The starting design was an 85-residue helical minibinder set against a MarR family protein from Streptomycetaceae.

Target sequence, possibly a single domain of the protein: MLIQSHLAMAQLYRLGLSKAAYDVLSAMAEVQHPGGEVNASQAELAASVGLSKNRTSIAVNQLVERHVVLRPEGRYRSYKIHPLFAGYTTVEELESGITSALCAIQAGDLPEPSVPAAPAPARHLAAVPSRQTA

Starting binder: SKEELERRIERLKEVMKKIKGEDKGGAEEFREFRKNPELREFFRKELEEIEREFGDLEEELPEENRRFLRFLRWMFMFFDFLDEL

Folding the sequences together gives this model.
């Protein structure tokens, strides 16, 4: 059984993921190796969540665009769940993985989970106070 | 004011620089920082006040400063998580 940060998972709603993206992420998390390594094709993921090939591809692209999932260049069947959301074997491994990820983000070596820049939306965002809406 | 917000951010950067020392990715420095209750309370209060008092000005900041604030918020969220384990 893997351990993951429930506080990090609670922040996913701020990223604007579609239902399909959540389903695909859940399927990835189910089969991940410790540290977030996912060895599954899009076809296998699609079958697991009951989505078409096209719907699954769109969901994966959203996960990558938001940096929830990382895609090693030149590899098919290989994804990595961002270390902030990944599962780990022990608390010590979780702390180490998250600490390393935060340091890498600060150094610019790892992208942080984020929403791509958008036109001035008229809605309230708790994580981005300057983008409030009525 | 924006000037006050930038001064507060620069103060936080200066304190963080003194804590981390020369190793930008040191896990042990991170753990020592996490175990310092005075320092954590100082940063927590500053981040809450910045969000409350200057939150609508954050988009006007240079990207470097916006990233720094986001990084700090992630970091202290994880401090809270780790404290509960």
């Amino acid at each position: 059984m893997l351990i993951q940060s429930h506080l990090a998972m609670a922040q996913l709603y701020r990223l604007g993921l579609s239902k399909a993206a959540y389903d695909v992420l859940s399927a990835m998390a189910e089969v991940q190796h410790p540290g977030g390594e996912v060895n599954a094709s899009q076809a296998e993921l699609a079958a697991s969540v009951g989505l078409s090939k096209n719907r699954t591809s769109i969901a994966v692209n959203q996960l990558v665009e938001r940096h929830v999932v990382l895609r090693p260049e030149g590899r098919y069947r290989s994804y990595k769940i961002h270390p902030l959301f990944a599962g780990y074997t022990t608390v010590e491994e979780l702390e180490s993985g998250i600490t390393s990820a935060l340091c890498a983000i600060q150094a610019g070596d790892l992208p942080e989970p984020s929403v791509p820049a958008a036109p001035a939306p008229a809605r309230h965002l708790a994580a981005v106070p300057s983008r409030q809406t009525a | 004011s924006k000037e006050e917000l930038e001064r507060r951010i620069e103060r936080l950067k200066e304190v963080m620089k003194k804590i981390k020392g020369e190793d930008k990715g040191g896990a042990e420095e991170f753990r020592e920082f996490r175990k310092n209750p005075e320092l954590r309370e100082f940063f927590r209060k500053e981040l809450e006040e910045i969000e409350r008092e200057f939150g609508d000005l954050e988009e006007e900041l240079p990207e470097e400063n916006r990233r720094f604030l986001r990084f700090l918020r992630w970091m202290f969220m994880f401090f809270d998580f780790l404290d509960e384990l």

All structures and binding effects described here were computed, and none was checked by experiment.

The binder's fourth helix supplied most of the interface. Its F71, W74, M75, M77, F78 and F81 lay against a largely nonpolar target surface that included L7, A8, L84, F85, L94, I98 and L102. From the second helix, binder F30 rested on target T99 and L102. Salt bridges joined binder R31 and R34 to target E95, and binder R70 to target E112.

Each variant was made from the best design so far, called the reference, and compared with it. Substituted positions always belong to the binder.

## Variant 1: Position 27

A to E at position 27 was predicted to improve binding. The alanine, in the second helix, had only grazed target T99. Glutamate reached across target T99, S100 and C103 and formed a hydrogen bond with S100, so its length and polar tip probably both helped. The binder also shifted, bringing its F71 onto target I105 and its F81 and L82 onto target I98. This variant became the reference.

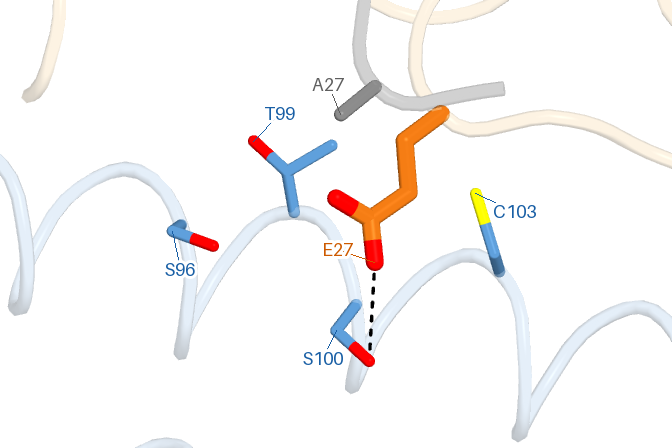
A to E at position 27 beside target S96, T99, S100 and C103, with the old side chain in gray, the new one in orange and target residues in blue. Only one of the repeated predictions is pictured each time, with dashes for its possible hydrogen bonds; the description keeps to bonds found in a majority of the models.

## Variant 2: Positions 74 and 77

W to R at position 74, with M to G at position 77, came out behind in the prediction. Arginine traded the tryptophan's contacts with target Q11, F85 and P113 for contact with L102 and a salt bridge to E112. Methionine had covered target L7 and Q11, whereas glycine hardly reached L7. Lost nonpolar packing may have outweighed the new charge pair, and glycine tends to destabilize helices.

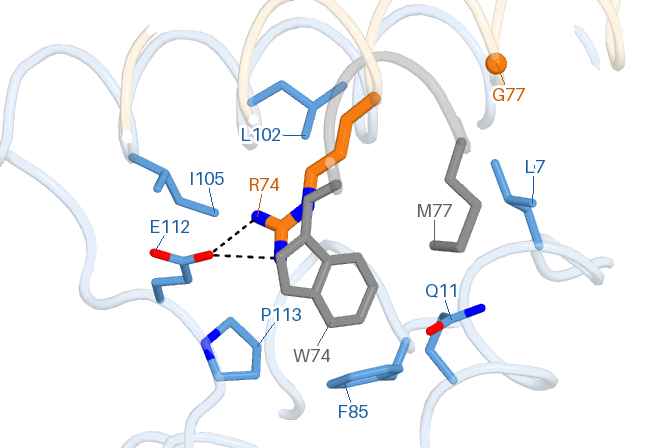
W to R at position 74 and M to G at position 77, with target residues including L7, Q11, F85 and E112.

## Variant 3: Position 22

E to D at position 22 was predicted to be tolerated, with no real change in binding. Neither side chain made lasting contact with the target from this loop, and the negative charge was preserved. The reference kept its glutamate.

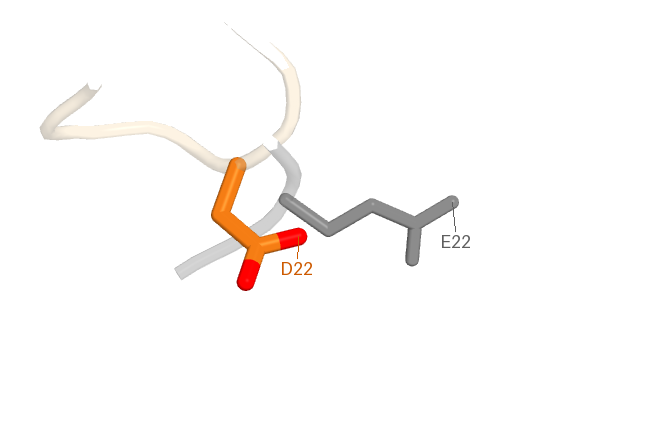
E to D at position 22, with no target residue near enough to show.

## Variant 4: Position 81

With F to H at position 81, computed binding went down. The phenylalanine, late in the fourth helix, had spanned target S5, H6, L7, L94 and I98. In a shifted pose, histidine touched only S5 and L7, with a hydrogen bond to S5. A polar ring probably suited this partly greasy site less well, despite that bond.

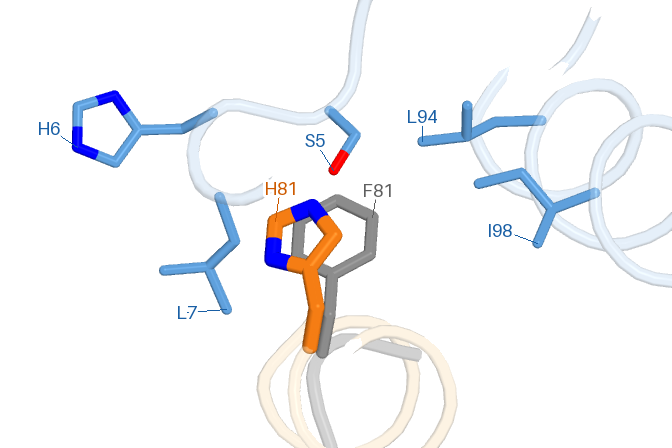
F to H at position 81 among target S5, H6, L7, L94 and I98.

## Variant 5: Positions 74 and 78

W to R at position 74, paired with F to L at position 78, was predicted to impair binding severely. In the reference, the tryptophan met target Q11, F85 and P113, and the phenylalanine met target A8, L84 and I98. The variant could not be placed reliably, leaving its contacts unknown. Removing neighboring rings together may have stripped too much from the middle of the interface.

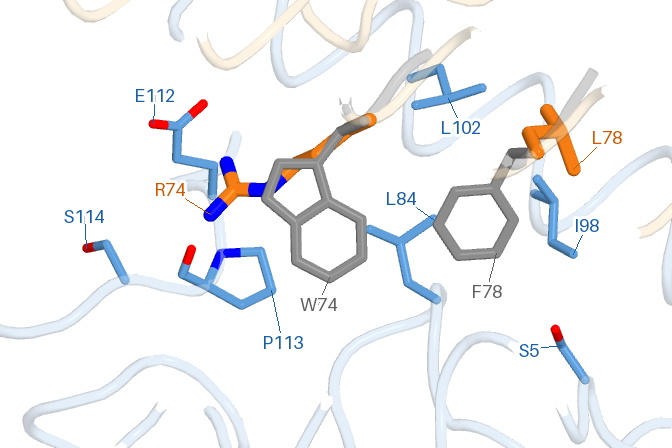
W to R at position 74 and F to L at position 78, overlaid on the reference pose near target L84, I98, L102 and E112.

## Variant 6: Position 15

V to I at position 15 was expected to give a weaker binder. Neither residue steadily touched the target from the first helix, yet the pose moved. Binder R31 lost its salt bridge to target E95 and binder F71 left target I105, although binder E84 gained a hydrogen bond to target H6. The extra bulk may have acted indirectly, through the packing of the binder's own helices.

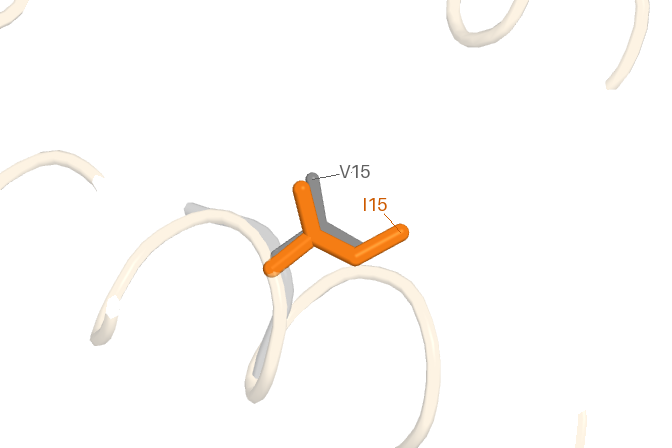
V to I at position 15, with the old binder overlaid on the new pose and no target residue close enough to draw.

## Variant 7: Positions 34 and 82

R to H at position 34 and L to H at position 82 together fell far behind in the prediction. The arginine had formed a salt bridge with target E95, and the leucine had rested against target E95 and I98. No dependable pose emerged. Histidine, polar but mostly uncharged, may have served neither role, though the substitutions could not be judged separately.

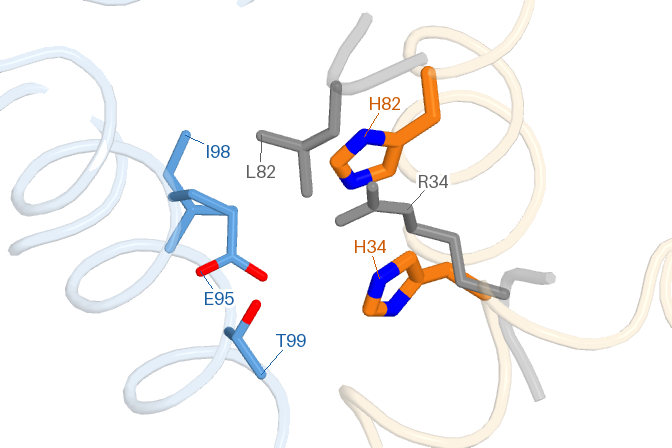
R to H at position 34 and L to H at position 82, overlaid on the reference pose by target E95, I98 and T99.

## Variant 8: Positions 27 and 81

Combining E to H at position 27 with F to H at position 81 sent computed binding sharply down. The binder's placement became uncertain. Histidine at 81 had already been unfavorable alone, and giving up the glutamate that hydrogen-bonded to target S100 plausibly deepened the loss.

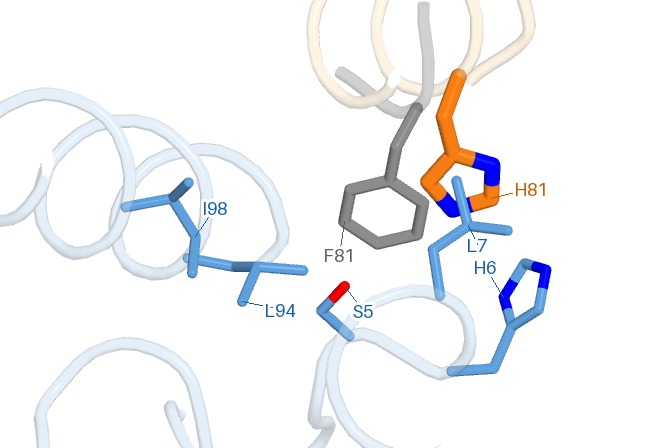
F to H at position 81, shown with target S5, H6, L7, L94 and I98.

## Variant 9: Position 26

G to Y at position 26 was predicted to be highly damaging. Glycine, in the second helix, had just brushed target C103, while tyrosine lay against both C103 and Q106. But the binder moved, breaking the salt bridge from its R31 to target E95 and pulling its F81 and L82 off target I98. The large ring may have acted as a wedge.

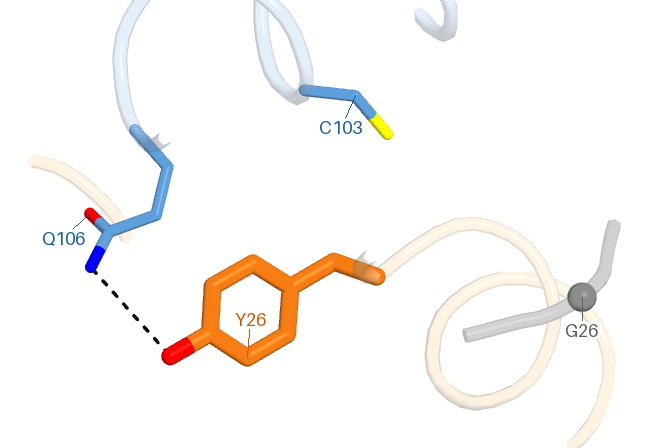
G to Y at position 26 near target C103 and Q106, with the old binder overlaid on the new pose.

## Variant 10: Positions 30 and 31

F to Y at position 30, together with R to Y at position 31, was predicted to impair binding. The ring at 30 moved from target L102 and C103 to T99. Tyrosine at 31 found no stable partner, where arginine had paired with target E95 and touched T99. Binder F71 and F81 also lost target I105 and I98, respectively. Either the added hydroxyl at 30 or the missing charge at 31 could have contributed.

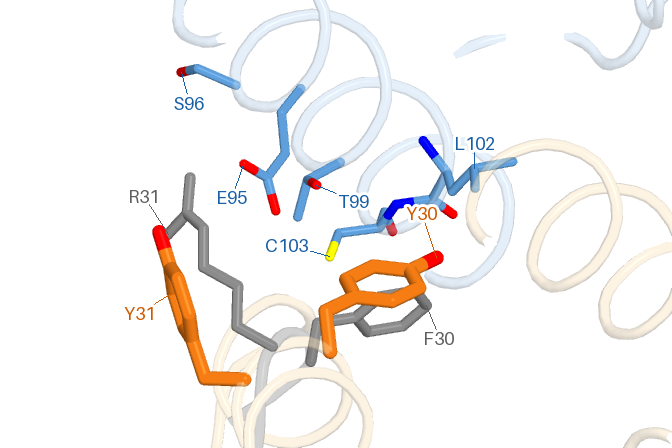
F to Y at position 30 and R to Y at position 31, with target residues including E95, T99, L102 and C103.

## Variant 11: Position 16

M to I at position 16 was expected to make a much weaker binder. Methionine had only skimmed target Q106 from the first helix, and isoleucine made no consistent contact. As the pose changed, binder F30 left target L102 and C103, and binder E27 lost its packing against target S100. The local contact hardly explained so large an effect, which may have arisen within the binder's fold.

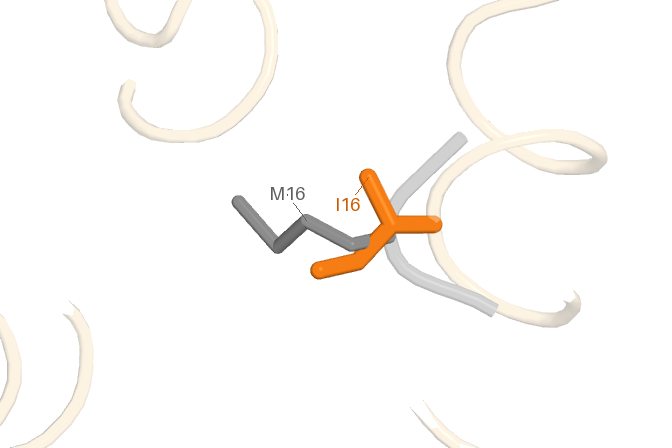
M to I at position 16, with the old binder overlaid on the new pose and no target residue within drawing range.

## Variant 12: Positions 20 and 82

With K to S at position 20 and L to Y at position 82, computed binding dropped steeply. The loop lysine had leaned on target Q106, and the leucine on target E95 and I98. Serine may have been too short or tyrosine too bulky, but there was no trustworthy pose to decide the matter.

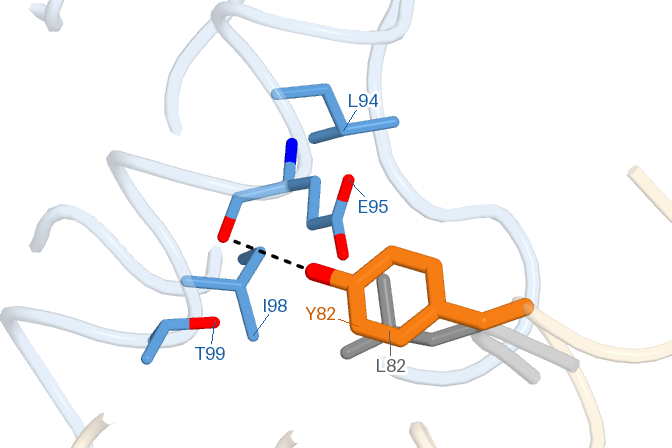
L to Y at position 82 beside target L94, E95, I98 and T99.

## Variant 13: Position 30

F to V at position 30 came out behind in the prediction. The smaller side chain touched target T99 instead of L102 and C103. Binder F78 also slipped off target A8 and L84 and met E95. In these surroundings, removing the ring seemed to leave the remaining side chains less well seated.

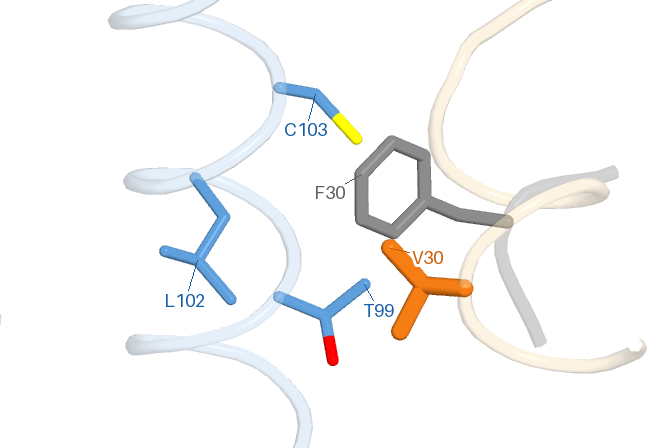
F to V at position 30 next to target T99, L102 and C103.

## Variant 14: Position 16

M to Q at position 16 was predicted to weaken binding. Glutamine, like methionine, scarcely reached target Q106. Elsewhere, binder R31 lost its salt bridge to target E95, and binder E27 and L82 no longer packed against target S100 and I98, respectively. Since branched and polar replacements both fared worse, methionine's flexible, nonpolar chain probably helped position the helices.

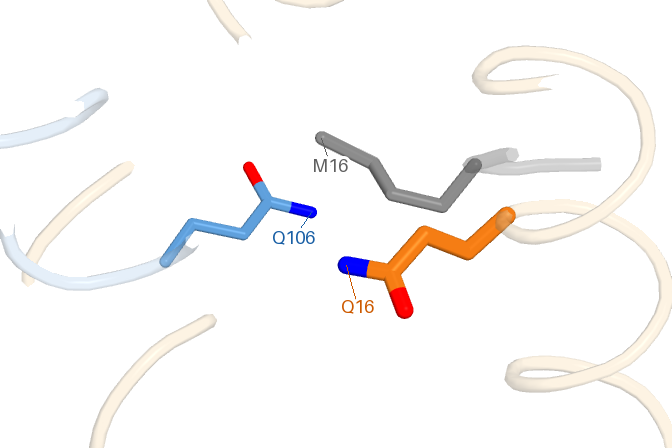
M to Q at position 16 near target Q106.

## Variant 15: Position 81

F to L at position 81 left computed binding about level. Leucine kept target S5 and L7 but gave up H6, L94 and I98. Histidine had lost those same contacts and done worse, suggesting that nonpolar character mattered more here than a ring. The reference retained phenylalanine.

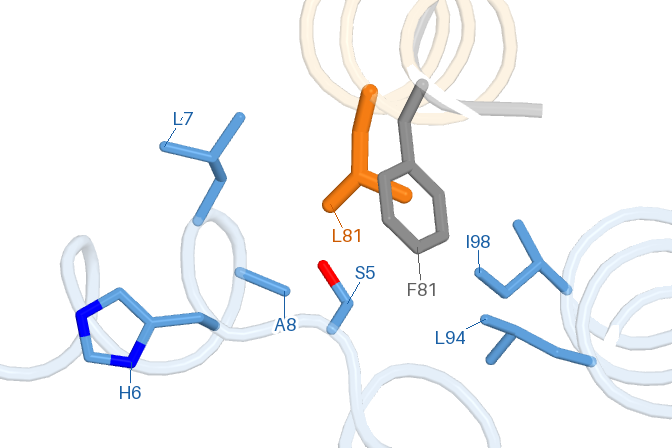
F to L at position 81 among target S5, H6, L7, A8, L94 and I98.

## Variant 16: Position 82

L to Q at position 82 was predicted to be very damaging. Leucine had sat against target E95 and I98, and with glutamine the binder had no reliable placement. An amide probably could not replace that hydrophobic packing. This single substitution also suggested that position 82 contributed to the losses in variants 7 and 12.

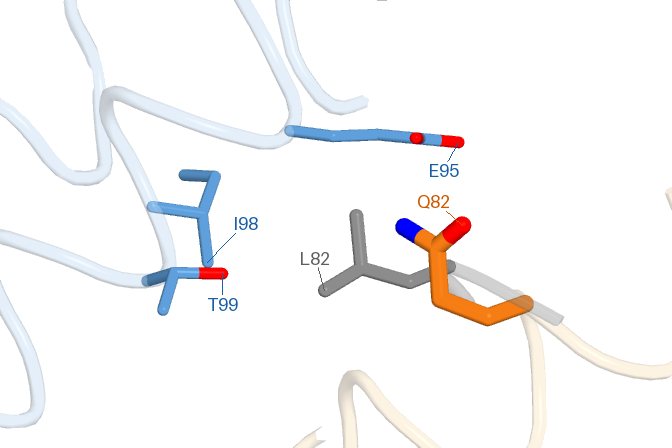
L to Q at position 82 beside target E95, I98 and T99.

## Variant 17: Positions 30 and 78

F to V at position 30, paired with F to L at position 78, came out far ahead in the prediction. Valine again touched target T99 in place of L102 and C103, while leucine held target I98 and released A8 and L84. The binder resettled so that its W74 lay against target A8, Q11, L84, F85 and L102 and hydrogen-bonded to E112. Binder F81 reached target I3, although the salt bridge from binder R31 to target E95 was among the contacts lost.

Valine at 30 had been unfavorable alone, and leucine at 78 had appeared only in a variant lacking the tryptophan. Shrinking both rings together perhaps let binder W74 take over surface they had occupied. This variant became the reference, with E27 carried along.

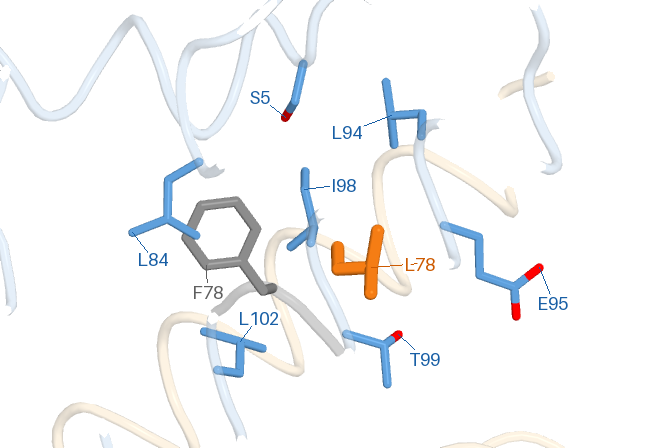
F to L at position 78, with target residues including L84, L94, I98 and L102.

## Variant 18: Positions 27 and 78

E to K at position 27, with L to M at position 78, was expected to yield a weaker binder. Lysine lost the hydrogen bond to target S100 and only grazed C103 and A107. Methionine spread beyond target I98 to L7, A8, L84 and L102, while binder W74 lost target L102 and its hydrogen bond to E112. The charge reversal, competition between methionine and tryptophan for space, or both may have been responsible.

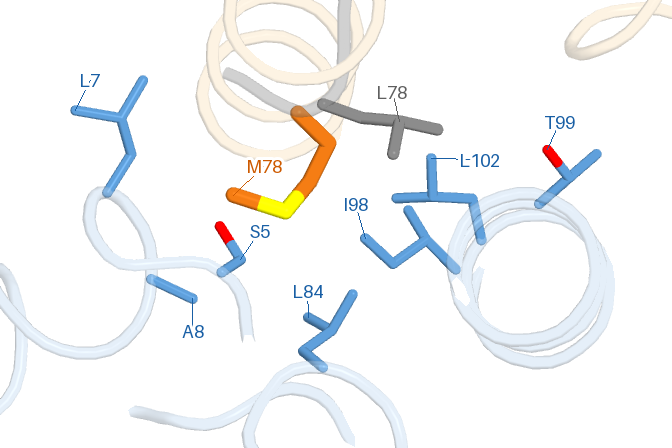
L to M at position 78, with target residues including L7, A8, L84, I98 and L102.

## Variant 19: Position 74

W to R at position 74 lowered computed binding. Arginine formed a salt bridge with target E112 and a hydrogen bond with Q11, and touched L7 and L102. It gave up the tryptophan's contacts with target A8, L84 and F85, however. The polar gains apparently did not make up for a broad ring on that nonpolar patch, and the reference stood.

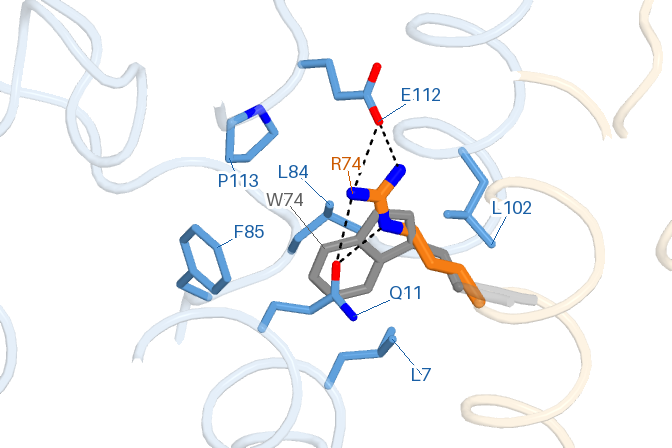
W to R at position 74, with target residues including Q11, L84, F85, L102 and E112.

## What the target wants

The best design overall was variant 17, predicted to bind far better than the start. It carried A to E at position 27, F to V at position 30 and F to L at position 78, and its interface was modeled with confidence.

Final binder: SKEELERRIERLKEVMKKIKGEDKGGEEEVREFRKNPELREFFRKELEEIEREFGDLEEELPEENRRFLRFLRWMFMLFDFLDEL

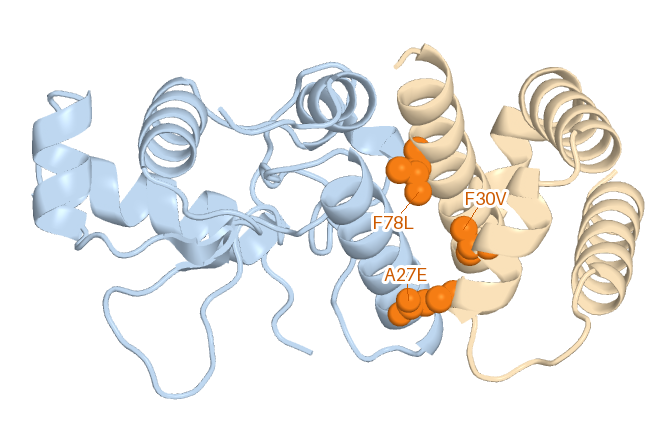
The final complex, with the target in pale blue, the binder in pale orange and the side chains changed from the start as orange spheres.

The predictions favored a hydrophobic face on the binder's fourth helix. That meant tryptophan at 74 over target A8, L84, F85 and L102, leucine at 82 against target E95, and a nonpolar residue at 81 near the target's N-terminus, where leucine had matched phenylalanine in an earlier reference. They also favored valine at 30 and leucine at 78 as a pair, facing target T99 and I98.

Around that core, glutamate was preferred at 27, within hydrogen-bonding reach of target S100. Binder R34 and R70 kept salt bridges to target E95 and E112, and binder F71 and M77 added packing, though none of these was varied alone.

The predictions argued against polar residues at 81 and 82, arginine at 74 and a bulky ring at 26, even where new contacts formed. They also favored leaving binder V15 and M16 in place, although both made little or no contact with the target.